Side-chain replacements in a minibinder for 30S ribosomal protein S6

The surface covered by the binder comprised the face of a β-sheet and an adjoining loop on 30S ribosomal protein S6 from Anthocerotibacteraceae. It presented nonpolar and aromatic side chains among charged ones, chiefly arginines. The binder was a helical protein of 87 residues. All structures and binding effects described here were computed rather than measured, and may be mistaken.

Target sequence: MNLQVLMRRYEAMYILRPTLTEEELEQSVNLFEQTLRSQGVEDLATERRGKRRLAYEIQKNKEGIYIQMTYSATGPINAELERMLRLNESVLRHSIFREGDE

Starting binder sequence: SESREEGRAEVRATLEKARRTGSKDALERLFFLLEVVPLPEEEADEIYRILQDFNEEVAKRVYEIYKKQFGESSPVVREIRRKYVGR

In silico complex, binder last:
Amino acid sequence: MNLQVLMRRYEAMYILRPTLTEEELEQSVNLFEQTLRSQGVEDLATERRGKRRLAYEIQKNKEGIYIQMTYSATGPINAELERMLRLNESVLRHSIFREGDE
Amino acid sequence: SESREEGRAEVRATLEKARRTGSKDALERLFFLLEVVPLPEEEADEIYRILQDFNEEVAKRVYEIYKKQFGESSPVVREIRRKYVGR
């Protein structure tokens, strides 16, 4: 058995700057989706949960645009997405979680 | 209003999953939500009391998040500091 081919469900949550235009928002989300698709993820779904007030000010922003992506993937795929989210200037916060405790 | 209610409900659901399963991923999800979802001080205090029973690292993580959200001089942070860290 090769554990590297096991597919698991993941959730990526990230907060984008509220000052992005619709075009910039779409371009950012498309970039992250394409990153995942290029790695062969399955059942990718993206939910744009809208602009929300943040618990505290992050980089002088009191609000942020909340995005959730869920997908099935092998573990190594997440390293590239995590790197891109970490380095993107539009991303205020991000985390990737494995689902499946149930 | 509506988004705040959704956020607070998501915090509660994630807290329950973390408590039930002990999952590291559920705890990390909860920490993410605590950093971004505004909570009233009373609800934040209630959540901290539940989480302090997990272990010292979890309690410390939540305390650091609440310092950012409420400030070091806030009643909830000062009360946690007295109970958790001493002087």

Every replacement was made in the binder, and each mutant was compared with the parent sequence, the best design at that point.

(1) The complex formed with p.Glu35Gln was likely tighter than that of the parent sequence. In helix 2, Glu35 had formed a salt bridge with target Arg93. The neutral glutamine hydrogen-bonded to Arg93 and Tyr56, packed against Tyr56, and took over from binder Val36 a backbone hydrogen bond to Ala55. Engaging both sheet and loop apparently outweighed the lost charge pair, and the replacement was carried forward.

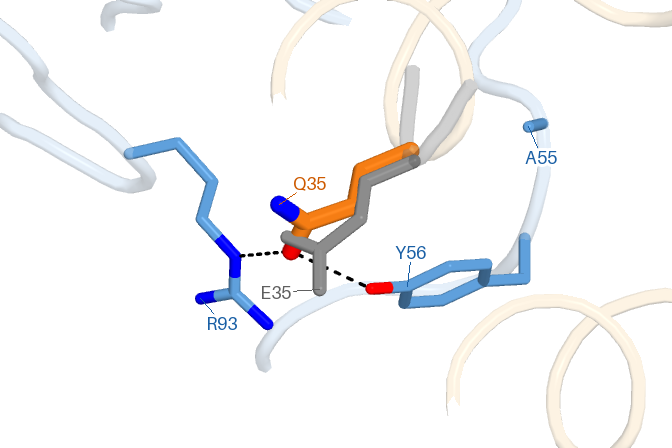
p.Glu35Gln with target Ala55, Tyr56 and Arg93; close-ups show the old side chain in gray, the new in orange and target residues in blue. Throughout, dashed lines are the polar contacts of just the one model drawn; some don't hold up in repeat predictions, and the text doesn't count them.

(2) For the p.Ser3Lys mutant, predicted binding was about the same. Ser3, in helix 1, had grazed target Arg52, and the longer lysine only brushed Arg49, Lys51 and Arg52. No firm contact formed, and the parent sequence stood.

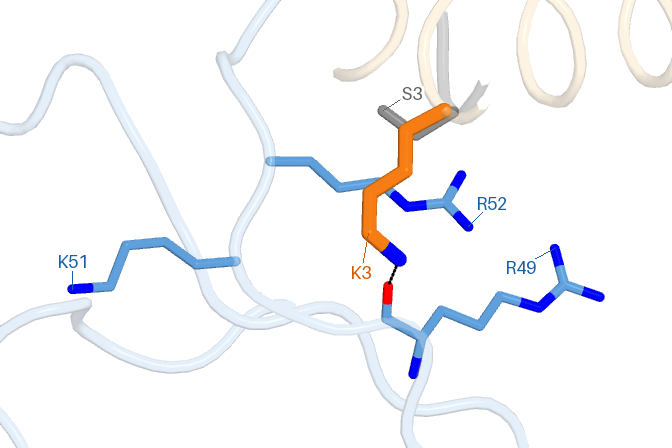
p.Ser3Lys with target Arg49, Lys51 and Arg52.

(3) Introduced into the parent sequence, p.Leu34Val greatly loosened modelled binding. Either residue made only glancing contact with target Ala55. However, binder Gln35 lost its hydrogen bonds to Ala55 and Tyr56, and Asp25 its bond to the Arg98 backbone, although Ile65 gained packing on Tyr56. The β-branched valine, less suited to a helix, may have unsettled helix 2.

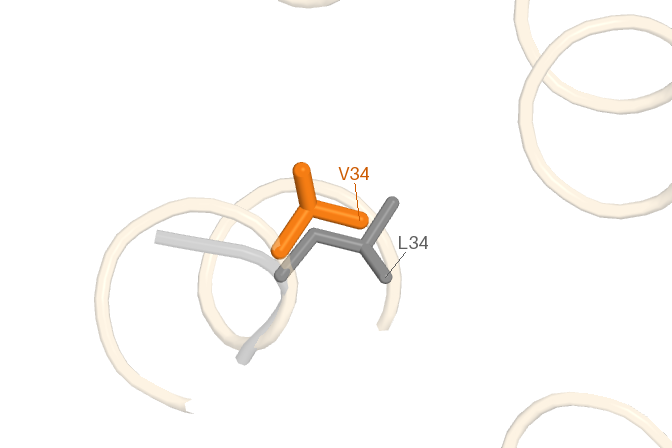
p.Leu34Val, with no target residue near enough to be drawn.

(4) The combination p.Asp25Ser + p.Phe32Tyr + p.Gln69Ser was predicted to be strongly destabilizing for binding. No reliable placement on the target emerged. Binder Asp25 had held target Arg98, Gln69 had rested on Ala55, and Phe32 had lain across Met13, Ile15, Arg93, His94, Ser95 and Phe97. A hydroxyl may have been hard to bury there, but the individual effects could not be separated.

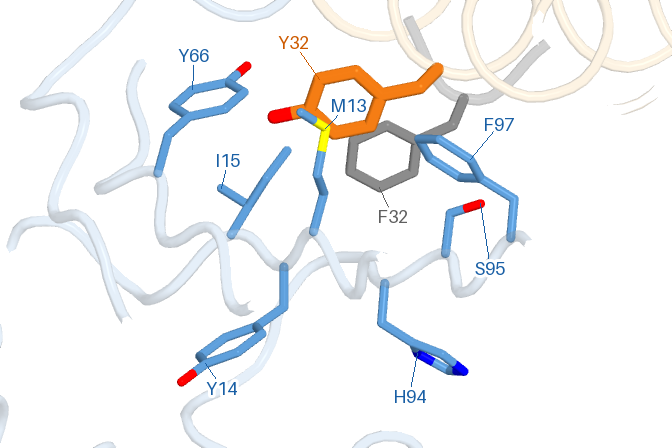
p.Phe32Tyr with target Met13, Tyr14, Ile15, Tyr66, His94, Ser95 and Phe97.

(5) Per the model, p.Arg4Met + p.Glu10Gly + p.Val36Ser probably impaired recognition severely. Met4 removed a positive charge near target Arg53, but Gly10 gave up a salt bridge to Arg49. Ser36 lost the valine's packing on Ile15 and Leu54, lying against Tyr66 and taking the Ala55 backbone bond from binder Gln35. Reduced nonpolar burial and a flexible glycine in helix 1 were both plausible causes.

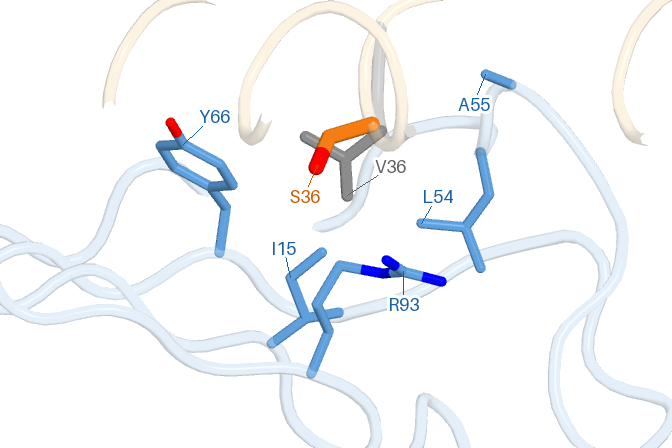
p.Val36Ser with target Ile15, Leu54, Ala55, Tyr66 and Arg93.

(6) With p.Glu2Pro, the complex was likely far looser than with the parent sequence. Its arrangement became uncertain, although Glu2 had made no persistent target contact. Proline may have altered the start of helix 1, but the contacts offered no explanation.

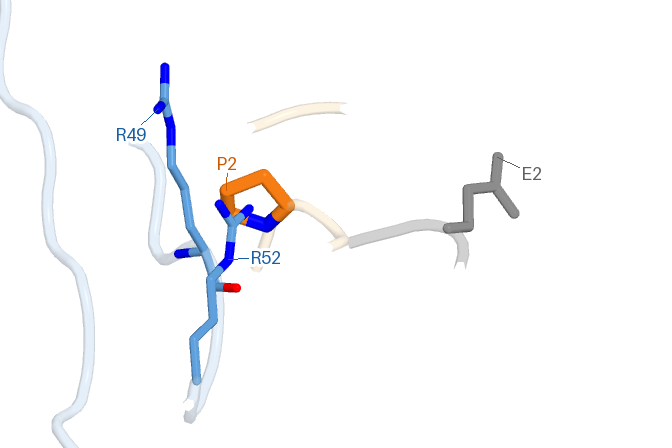
p.Glu2Pro, superimposed on the parent's pose, with target Arg49 and Arg52.

(7) For p.Arg29His + p.Phe32Tyr + p.Lys68Pro, the interface was computed to bind far worse. The binder could not be docked with confidence. Its Arg29 had paired with target Glu11 and packed on Met13 and Phe97, Phe32 had covered the sheet, and Lys68 had leaned on Tyr56. Histidine lacks arginine's reach and proline tends to break helices, so several replacements could have contributed.

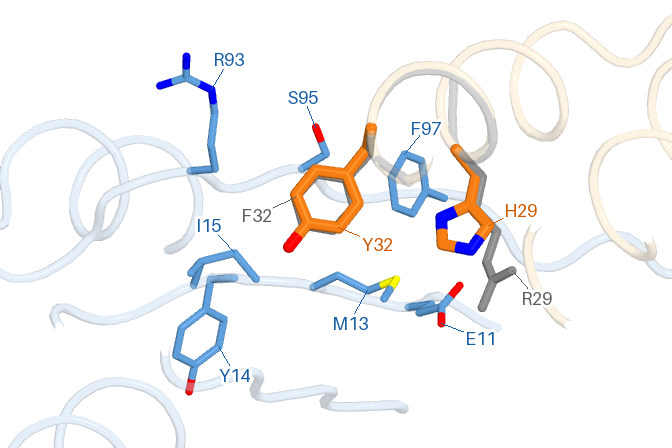
p.Phe32Tyr and p.Arg29His, superimposed on the parent's pose, with target Glu11, Met13, Tyr14, Ile15, Arg93, Ser95 and Phe97.

(8) Made alone, p.Arg29Gly sharply weakened predicted binding. No dependable binding mode remained. Glycine could supply neither the salt bridge to target Glu11 nor the packing on Met13 and Phe97, suggesting that this helix 2 arginine anchored the interface through both its charge and its length.

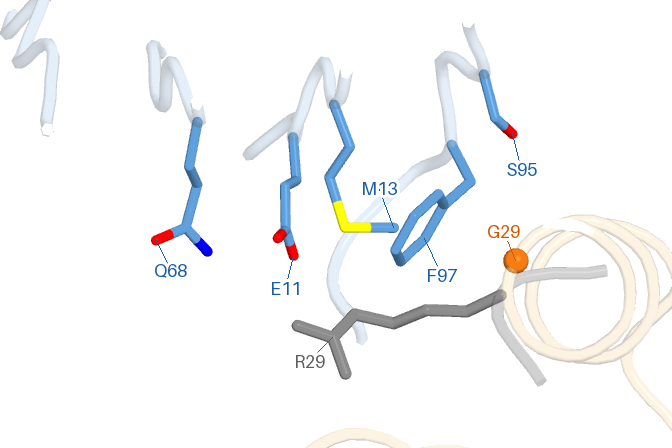
p.Arg29Gly with target Glu11, Met13, Gln68, Ser95 and Phe97.

(9) The verdict on p.Glu6Asp + p.Glu10Lys + p.Leu34Arg was a large predicted loss of binding. Lys10 paired with target Glu11 instead of Arg49, the shorter Asp6 lost the salt bridge to Arg52, and Arg34 merely skimmed Ala55. The binder shifted, gaining packing through Phe32 and Gln35 while Asp25 released Arg98. The new contacts apparently did not repay those lost.

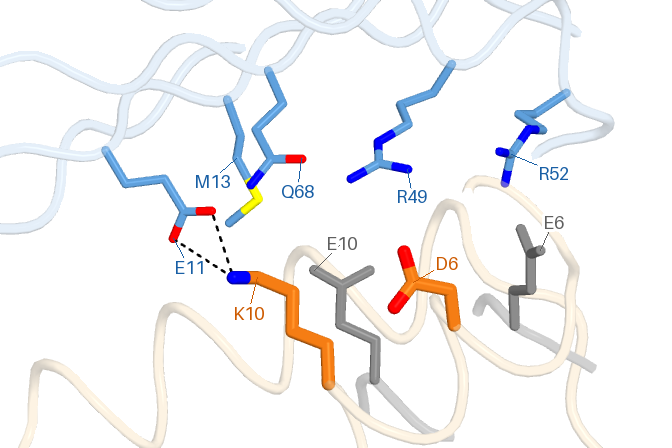
p.Glu10Lys and p.Glu6Asp with target Glu11, Met13, Arg49, Arg52 and Gln68.

(10) According to the model, p.Arg29Tyr + p.Val36Lys + p.Pro38Ala probably damaged recognition greatly. The binder's position was left unresolved. Tyrosine could not reproduce the charge pair with target Glu11, lysine put a charge where valine had met Ile15 and Leu54, and alanine removed the loop proline that had fitted against Arg53, Leu54 and Ala55. Any of these might have been costly.

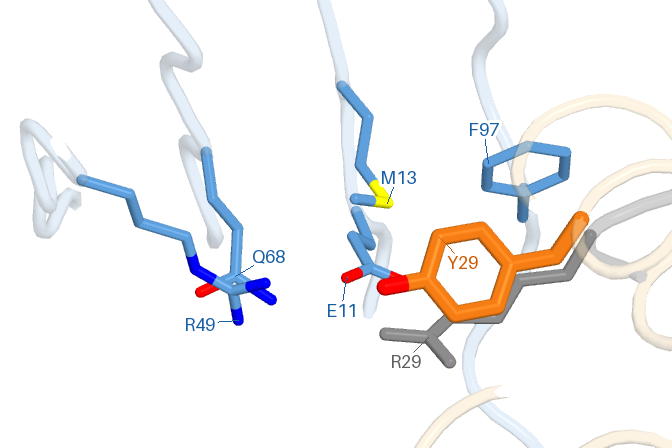
p.Arg29Tyr, superimposed on the parent's pose, with target Glu11, Met13, Arg49, Gln68 and Phe97.

(11) The complex bearing p.Glu6Trp + p.Arg29Leu + p.Pro38Leu was likely much looser. No trustworthy structure was obtained. The replacements removed the side chains that had paired with target Arg52 and Glu11, along with the proline against the target loop. Nonpolar bulk seemed a poor substitute, at least in combination.

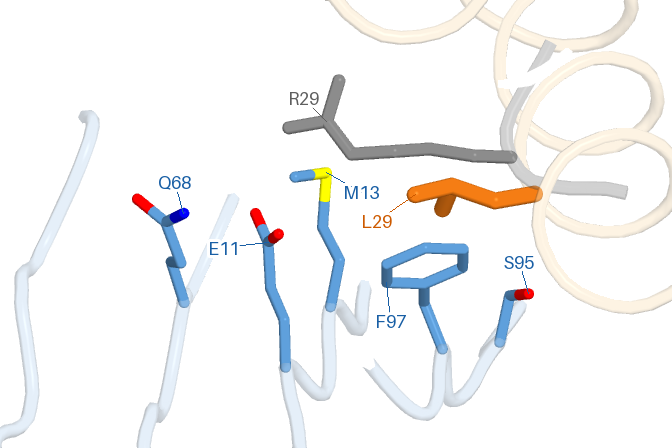
p.Arg29Leu with target Glu11, Met13, Gln68, Ser95 and Phe97.

(12) For p.Glu10Ser + p.Lys17Asn + p.Arg29Glu, modelled binding was far worse. The binder found no well-defined seat. Its Glu10 had paired with target Arg49, and Lys17 had hydrogen-bonded to the Gly100 backbone. Besides removing these side chains, the mutant set an acid opposite target Glu11, presumably turning attraction into repulsion.

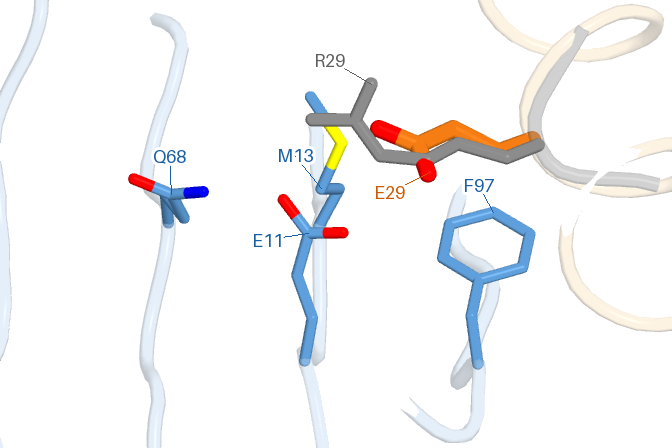
p.Arg29Glu, superimposed on the parent's pose, with target Glu11, Met13, Gln68 and Phe97.

(13) Engineered into the parent sequence, p.Glu10Asp + p.Arg19Lys + p.Gln69Ser tightened predicted binding. Asp10 gave up the salt bridge to target Arg49 but escaped the like charge of Glu11, only grazing Tyr66. In helix 4, the small Ser69 packed on Tyr56 as well as Ala55. Position 19 stayed clear of the target, while binder Arg20 regained a salt bridge to Glu102. Less repulsion and a closer fit may both have helped, and all three replacements were carried forward.

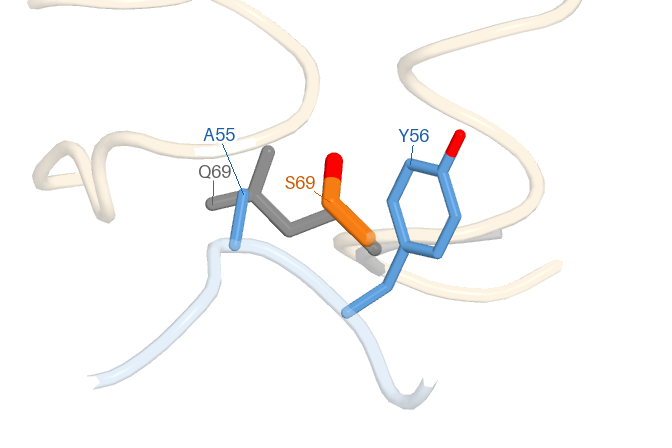
p.Gln69Ser with target Ala55 and Tyr56.

(14) The set p.Arg29Gly + p.Leu33Tyr + p.Ser69Met was computed to destabilize binding markedly. Tyr33 packed on target Met13 and hydrogen-bonded to Arg49, but Gly29 lost Glu11 and scarcely reached Phe97, and Met69 lost Tyr56. Binder Glu6, Asp25 and Glu28 also shed contacts. Given mutant 8, the missing arginine probably accounted for much of the decline.

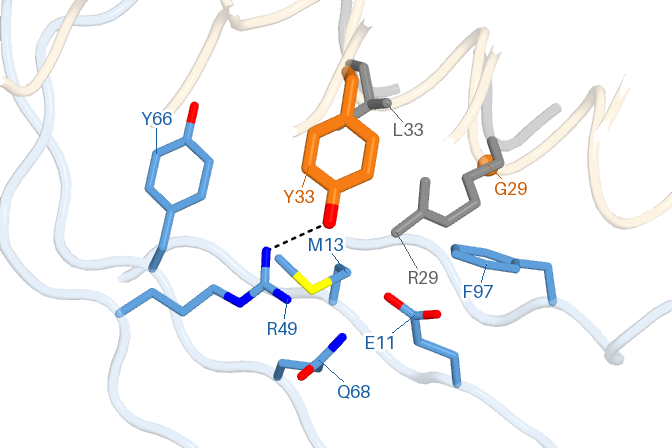
p.Arg29Gly and p.Leu33Tyr with target Glu11, Met13, Arg49, Tyr66, Gln68 and Phe97.

(15) Per the model, p.Glu42Ser probably left recognition intact. This helix 3 position had no lasting target contact with either side chain, and the loss of packing between binder Pro38 and target Ala55 had little apparent cost. The replacement was not retained.

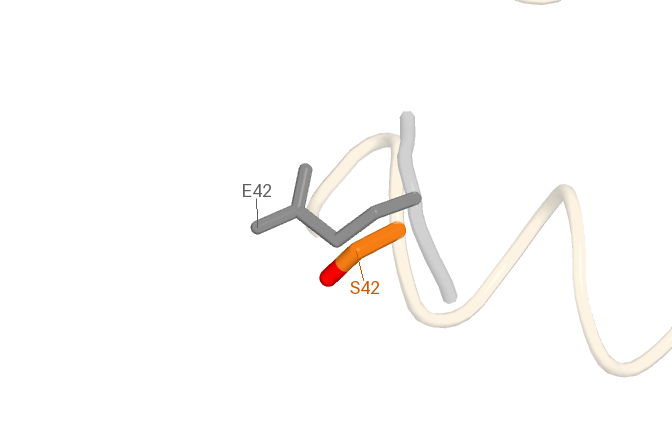
p.Glu42Ser, with no target residue within drawing range.

(16) With p.Ser3Lys in the updated parent sequence, the complex was likely no different in strength. Whereas serine had brushed target Arg52, lysine hydrogen-bonded to the Lys51 backbone. Such an exposed bond may have been worth little, and the parent sequence was kept.

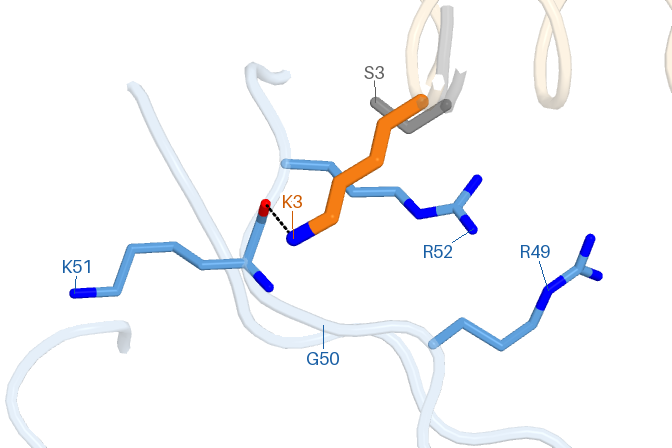
p.Ser3Lys with target Arg49, Gly50, Lys51 and Arg52.

(17) For p.Ser3Lys + p.Arg4Glu + p.Phe31Leu, the interface was predicted to bind better. Lys3 packed on target Arg52, and Glu4 replaced a like-charge encounter with Arg53 by a salt bridge. Neither residue at position 31 held a target contact, and binder Pro38 lost its packing on Ala55. Since lysine alone had been neutral, the charge reversal was the likeliest cause, though it was never isolated. All three replacements were kept.

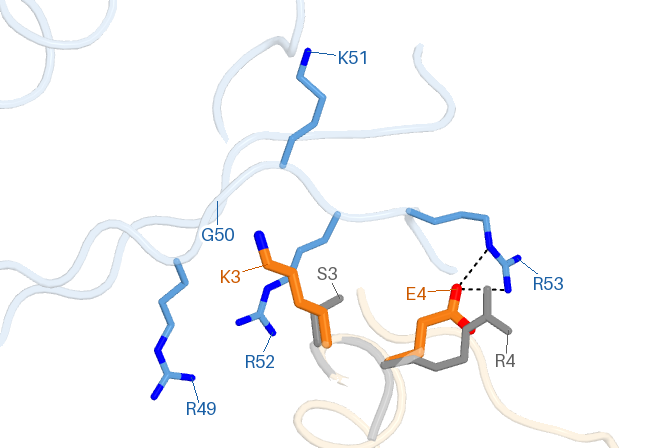
p.Ser3Lys and p.Arg4Glu with target Arg49, Gly50, Lys51, Arg52 and Arg53.

Mutant 17 was the best design overall, with a confidently modelled interface and far better predicted binding than the starting design. It combined p.Ser3Lys + p.Arg4Glu + p.Glu10Asp + p.Arg19Lys + p.Phe31Leu + p.Glu35Gln + p.Gln69Ser.

Final binder sequence: SEKEEEGRADVRATLEKAKRTGSKDALERLLFLLQVVPLPEEEADEIYRILQDFNEEVAKRVYEIYKKSFGESSPVVREIRRKYVGR

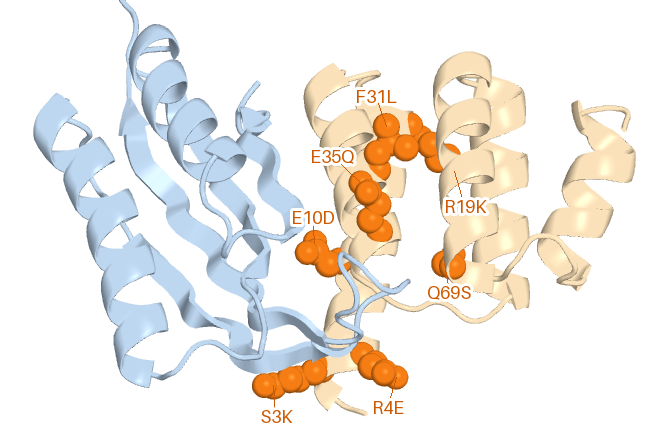
The final complex, with the target in pale blue, the binder in pale orange and side chains differing from the start as orange spheres.

The predictions favored an interface carried by binder helix 2. The best-supported choices, each tested singly, were a long, positive arginine at 29 for target Glu11 and Phe97, a neutral glutamine at 35 for Tyr56 and Arg93, and leucine rather than valine at 34. Aromatic Phe32 on the sheet, nonpolar Val36 against Ile15 and Leu54, Pro38 against the target loop and Asp25 at Arg98 completed the core, although these were altered only in combinations. At the edges, the better designs had acids at binder positions 4 and 6 facing target Arg49, Arg52 and Arg53, a short aspartate at 10, and a small serine at 69 beside Ala55 and Tyr56. The predictions argued against removing Arg29 or placing proline at position 2 and, less directly, against polar substitutes for Phe32 and Val36 or like charges opposite the target's charged residues.